# Designing a minibinder against a steroid delta-isomerase

The target is a steroid delta-isomerase from Cocleimonas, possibly one domain of the full protein. Its binding site combines a hydrophobic helical stretch, a strand surface bearing aromatic side chains, and neighboring loops.

Target sequence: MNQQANQTINIENSAIDNNEKSREKTFMRFFTELTAENLIQINEIFAPDAHFKDPFNDVYGIDAIKTVFTHMFDTTERPKFRINHYASNQQILFIQWQFSFGKNKTMWAIDGSSMVTFDNNDQVKEHIDYWDPAEQIYSKVGLLRPLMNFLKSRLTASNDYSK

Starting binder, 82 residues in three helices: SEEREFFRGFTESDLEEIEEELEFLEIFLKLAENNGGSSSDFHAFFGDGDNIIVVLEMLIEEVEEVIEALKEDLEEREEEEQ

Here is the predicted structure of the unmutated complex.
């Protein structure tokens, strides 16, 4: 076996598979076990210049990414991510997740997907969340919609008849 | 009145659920108001507003008015039962 063949076999079959399992498992564990107290793990999980993007945020660097997650924890109660499905190919991990959060006895959930890209140091260099904010509003205001439609129809009728 | 006839279909339990829907909107607005990141090229989907924050702020104000009207109607109904 020459050096190149040995390196290819170890990296492509053993090291890459082990690194994919290790870095992907480490990320998914971090993601599902995330708390306000363990945000320091972002320093090890993400590259220093990582890109994070979701419908509300588009930021670069681990300090900015920590701010995004800190804001989420400050804004929500009992936040939790659950991964339903995942698949990986080379440097990319795709996850389908549910983000749930509560207030008192009520719980809400947002379903989404992420594309997570690792660099050559097995750190996340890019994390992009895909979900639709408008869909979440429509799905969560079941009783409010008829109430608001009724009031808007009254306002429209009043404006139509004004002198 | 037509407003009272419409609201008669709603109970105290419905008011609680509607207040939970408002609470979601308030939390969602706060999530959209990031602390130093920039929003994507995201534009508001509802009405004539330009972005989700403006739409959510307008929606929340309208919902608060609806909730107040419903609370007043429920209180009046409770007094009438006496």

All structures and effects described here come from computation rather than measurement. Each variant is compared with the working design, the best so far. Because mutations arrive together, explanations of their individual roles are inferences.

## E to Y at position 20, N to H at 34, E to K at 62

Binder E20 hydrogen-bonds to target T106, and N34 grazes target F56, N57 and H71. Binder E62 forms a salt bridge with target K152.

The predicted consequence is weakened binding. Binder H34 packs against target H71, but the hydrogen bond and salt bridge disappear. Placing lysine near another lysine plausibly trades attraction for repulsion.

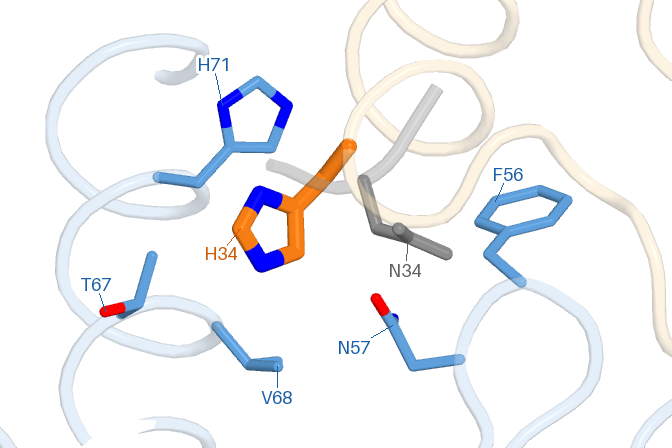
N to H at position 34 near target F56, N57 and H71, with the old side chain gray, the new one orange and target residues blue. Only one of the repeated predictions is pictured each time, with dashes for its possible hydrogen bonds; some don't hold up in repeat predictions, and the text doesn't count them.

## F to G at position 24, L to F at 25, K to E at 30

In binder helix 2, F24 rests against target F101, W108, Q136 and K140, while L25 meets target I137 and V141. Binder K30 contacts target H71 and T75.

Predicted affinity is severely compromised, and no reliable pose emerges. Glycine removes a large aromatic contact and tends to destabilize helices, making it a likely contributor.

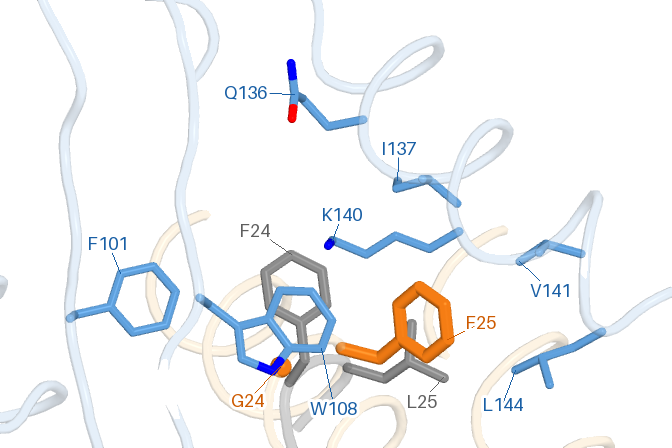
F to G at position 24 and L to F at 25, with target F101, W108, I137 and V141.

## F to A at position 24, L to E at 31, V to S at 66

Besides F24, this variant replaces binder L31, nestled among target F56, M72, T75 and T76, and V66, which touches target L147 and L151.

With these mutations, the binder is predicted to fall far below the working design, and its placement is uncertain. Alanine suits helices but cannot fill phenylalanine's space, and burying glutamate is probably costly.

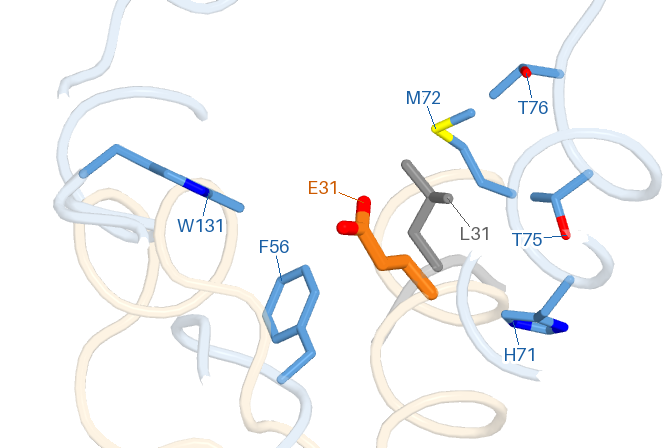
L to E at position 31, overlaid on the earlier pose beside target F56, M72, T75 and T76.

## F to L at position 10, F to W at 24, L to F at 31

Binder F10, in a loop, touches target L147. Binder F24 and L31 occupy the hydrophobic patches just described.

The modelled consequence is weaker binding. Binder W24 reaches target I110 and hydrogen-bonds to the Q136 backbone. However, binder F31 exchanges target M72 for F101, and L10 has no stable partner. Larger rings may fit less well despite their added contacts.

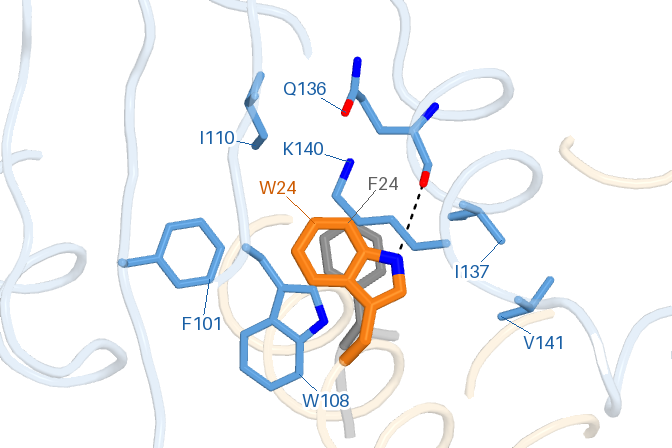
F to W at position 24, with target F101, W108, I110 and Q136.

## I to F at position 18, F to L at 46, V to T at 66

Binder I18, in helix 2, packs against target L143, L144 and L147. Binder F46 brushes target Y138, and V66 meets target L147 and L151.

Predicted affinity is essentially unaltered, so the working design stays. Binder F18 keeps only target L143, L46 loses contact, and T66 touches target L143 and L147. These peripheral contacts seem to tolerate some rearrangement.

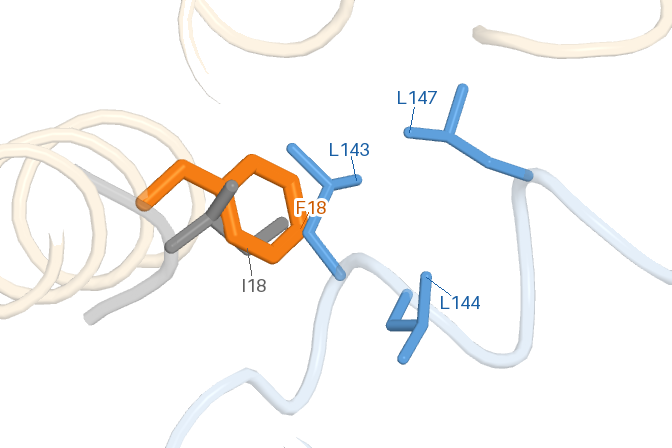
I to F at position 18, with target L143, L144 and L147.

## F to Y at position 6, E to L at 20, M to A at 58

Binder F6, in helix 1, lies against target L147 and F150. Binder E20 hydrogen-bonds to target T106, while M58 has no consistent partner.

With these mutations, the binder is predicted to outbind the working design, and it takes over that role. Binder Y6 hydrogen-bonds to the target L143 backbone and packs against P146, while binder F7 gains target L144. Binder L20 and A58 make only glancing contacts. Tyrosine's hydroxyl may help anchor helix 1.

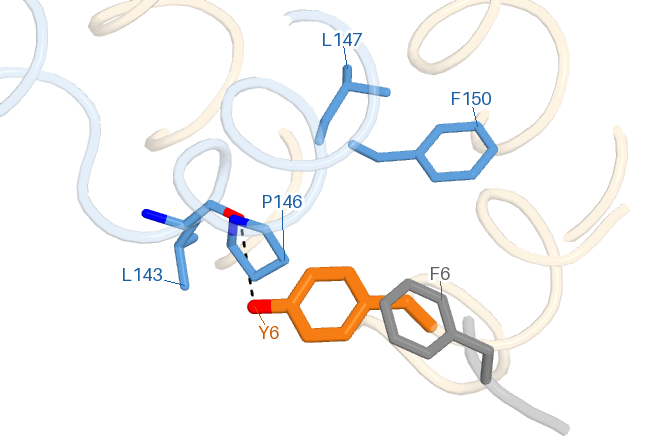
F to Y at position 6, with target L143, P146, L147 and F150.

## L to Q at position 20, E to D at 23, F to Y at 45

Binder L20 skims target T106 and W108, and E23 now only grazes target K103 and W108. Binder F45 has no steady contact.

The predicted consequence is strengthened binding, and this variant becomes the working design. Binder D23 packs against target K103 and W108 and forms a salt bridge with K103, while Q20 and Y45 remain marginal. Elsewhere, binder D48 and D50 pair with target K152, although E62 loses its bridge to target R154. Better charge pairing plausibly contributes.

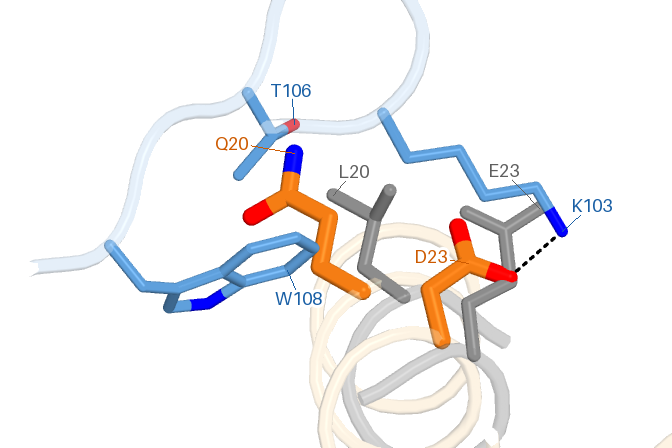
E to D at position 23 and L to Q at 20, with target K103, T106 and W108.

## N to G at position 35, S to L at 38, I to F at 52

Binder loop residues N35 and S38 have no stable partners. Binder I52, in helix 3, meets target P133, A134 and I137.

Computed affinity is compromised. Binder L38 and F52 both reach target F56, and G35 grazes target H71. However, F52 leaves target A134 and binder F46 loses target I137, so the ring may displace useful packing.

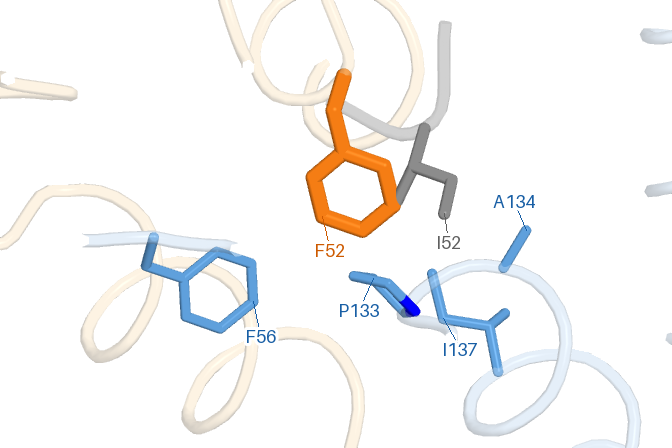
I to F at position 52, with target F56, P133, A134 and I137.

## E to Q at position 21, F to L at 28, G to M at 36

Binder E21 hydrogen-bonds to the backbone of target G142, L143 and L144. Binder F28 sits among target F56, I110, W131, P133, Q136 and I137, while G36 skims target N57, V59 and V68.

With these mutations, the binder is predicted to underperform the working design. The pose shifts, and binder M36 meets target T67. Binder Q21 keeps only the bond to target G142, and L28 retains only target F56, W131 and I137. A carboxylate probably suits the backbone NH groups at this helix start better than an amide, and leucine likely underfills the pocket.

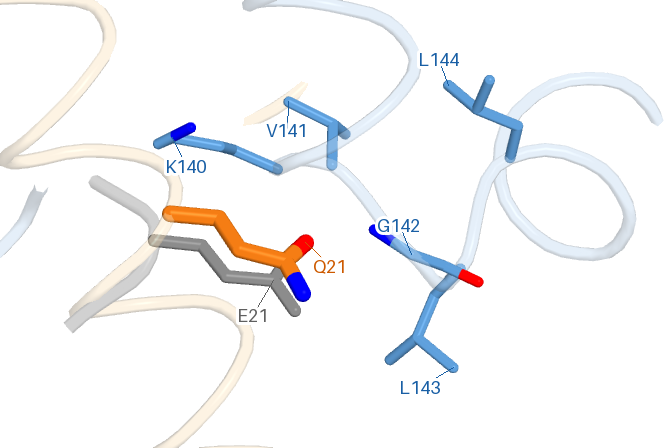
E to Q at position 21, with target V141, G142, L143 and L144.

## K to D at position 30, D to G at 48, E to L at 62

Binder K30 contacts target H71 and T75, D48 pairs with target K152, and E62 lies against target L147 and L151.

The predicted consequence is greatly weakened binding. Binder D30 keeps its contacts, but G48 loses the salt bridge and L62 scarcely reaches the target leucines. The pose shifts and binder Y6 loses its hydrogen bond. Lost charge pairing and a more flexible loop may both contribute.

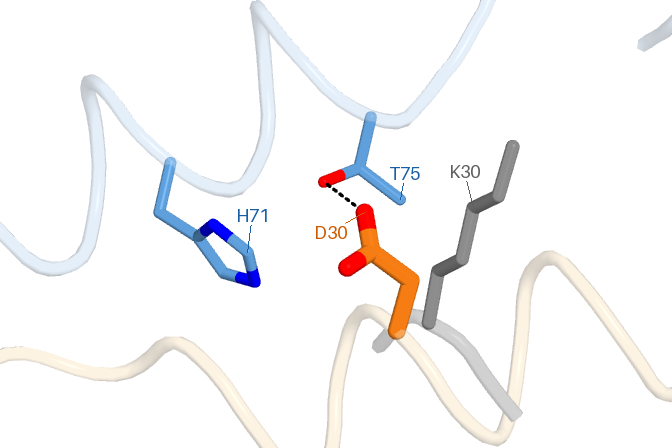
K to D at position 30, with target H71 and T75.

## F to Y at position 10, Y to V at 45, N to E at 51

Binder F10 brushes target L143, Y45 brushes target A134, and N51 has no steady partner.

Predicted affinity is compromised. Binder V45 packs against target A134, and E51 remains unengaged. Binder Y10 hydrogen-bonds to the target L143 backbone while Y6 loses that bond, suggesting that the tyrosines compete for one partner.

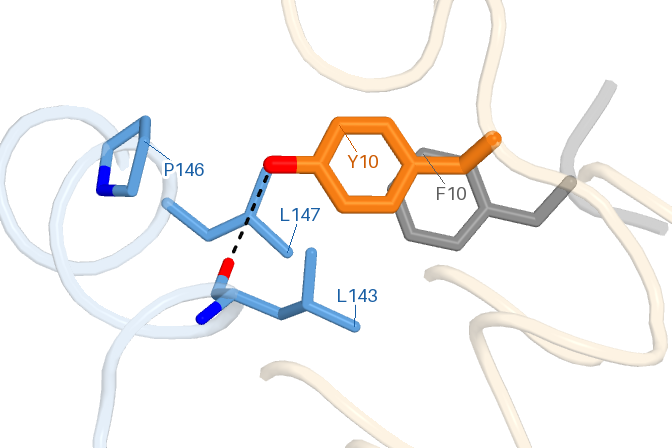
F to Y at position 10, with target L143, P146 and L147.

## E to F at position 26, D to N at 50, L to I at 59

Binder E26 makes no lasting contact, and D50 pairs with target K152. Binder L59, in helix 3, spans target L147, M148 and L151.

With these mutations, the binder is expected to bind far more weakly than the working design. Binder F26 finds no partner, N50 loses the salt bridge, and I59 retains only target M148. Both the missing charge and isoleucine's different branching could matter.

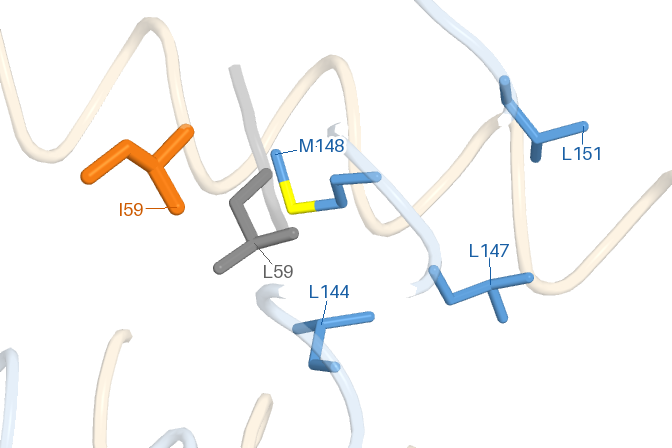
L to I at position 59, with target L147, M148 and L151.

## F to W at position 7, D to A at 14, I to V at 27

Binder F7 touches target L144 and L147, and D14 touches target L143. Binder I27 lies against target F101, K103 and W108.

The computed consequence is weakened binding. In a shifted pose, binder W7 moves to target F150 and R154, A14 meets target L147 and L151, and V27 keeps only target F101. Tryptophan may displace helix 1, while valine seems too short to span the strand surface.

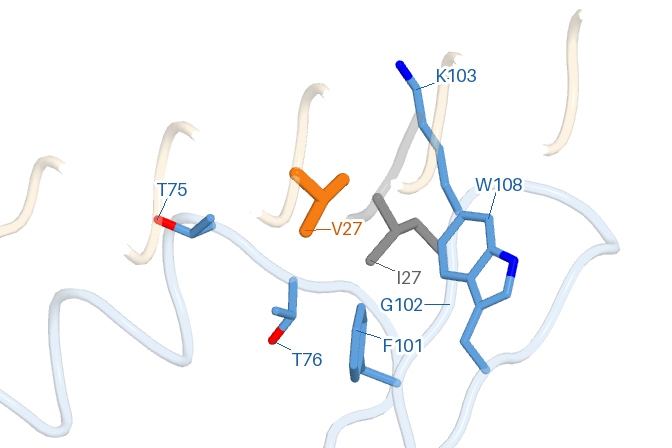
I to V at position 27, with target F101, K103 and W108.

## N to Q at position 35, A to D at 44, I to F at 52

Binder N35 has no stable partner, A44 grazes target P55 and P133, and I52 contacts target P133, A134 and I137.

Modelled affinity is compromised. Binder Q35 gains hydrogen bonds with target N57 and H71, but D44 disengages, F52 leaves target P133, and L31 loses target F56. Both variants carrying F52 fall behind, which hints at limited room without proving it.

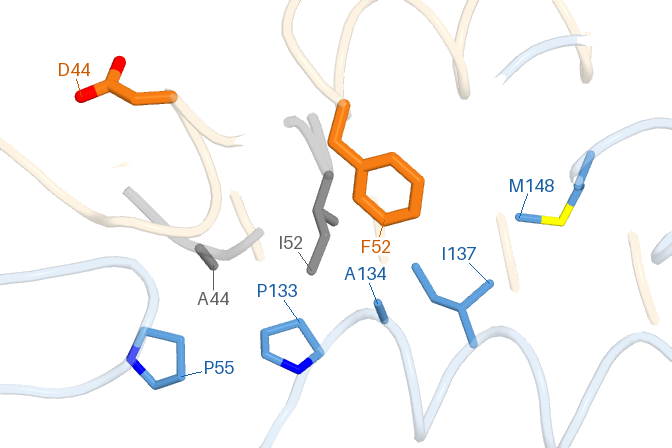
I to F at position 52 and A to D at 44, with target P55, P133, A134 and I137.

## D to K at position 23, L to E at 31, A to L at 58

Binder D23 pairs with target K103, L31 fills the patch around target F56 and M72, and A58 skims target L151.

With these mutations, the binder is predicted to trail the working design by far, and no dependable pose is found. Binder K23 would face a like charge, and E31 would again place a charge against hydrophobic side chains.

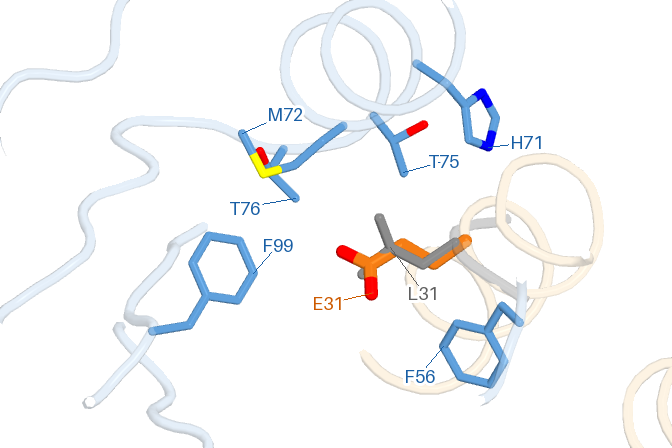
L to E at position 31, overlaid on the earlier pose beside target F56, M72, T75 and T76.

## F to M at position 10, V to A at 55, L to F at 59

Binder F10 brushes target L143, V55 packs against target K152, and L59 meets target L147, M148 and L151.

The predicted consequence is greatly weakened binding. Binder M10 disengages, and A55 only grazes target L155. Binder F59 adds target L144 while F7 loses target L144 and L147, so the new ring may crowd out helix 1.

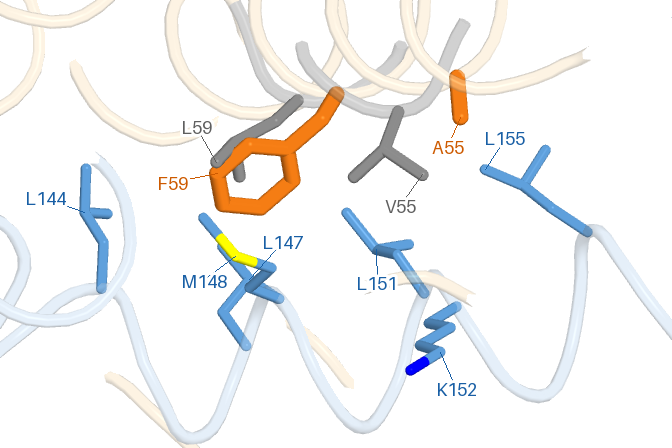
L to F at position 59 and V to A at 55, with target L144, L147, K152 and L155.

## What the target wants from a binder

The best design is the seventh variant, which combines F to Y at position 6, E to Q at 20, E to D at 23, F to Y at 45 and M to A at 58. It is predicted to bind far better than the starting design, with a confidently modelled interface.

Final sequence: SEEREYFRGFTESDLEEIEQELDFLEIFLKLAENNGGSSSDFHAYFGDGDNIIVVLEALIEEVEEVIEALKEDLEEREEEEQ

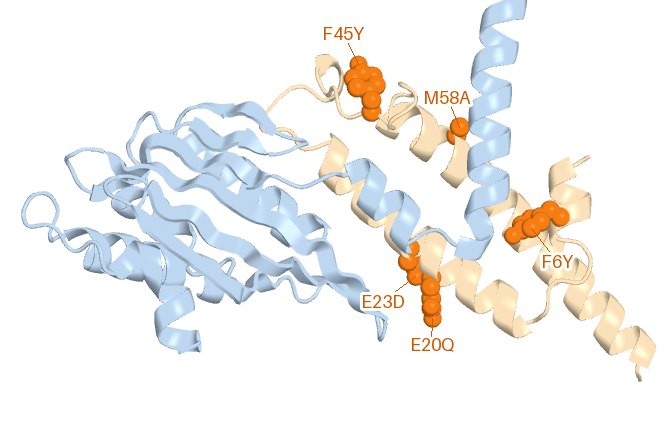
The final complex, with the target pale blue, the binder pale orange and side chains that differ from the start as orange spheres.

The predictions favor a hydrophobic face on binder helix 2: phenylalanine at 24 and isoleucine at 27 against target F101 and W108, phenylalanine at 28 near target W131 and I137, and leucine at 31 beside target F56 and M72. In helix 3, they favor isoleucine at 52 and leucine at 59 over phenylalanine.

Around this core, the favored polar groups have specific partners. Binder E21 and Y6 hydrogen-bond to the target backbone around L143, binder D23 pairs with target K103, and binder D48 and D50 pair with target K152.

The predictions disfavor small residues at binder position 24, a charge at 31, removing acids that face target lysines, and adding bulk or a competing hydrogen-bond donor where contacts are already made. Since no mutation is tested alone, these preferences remain inferences from groups of changes.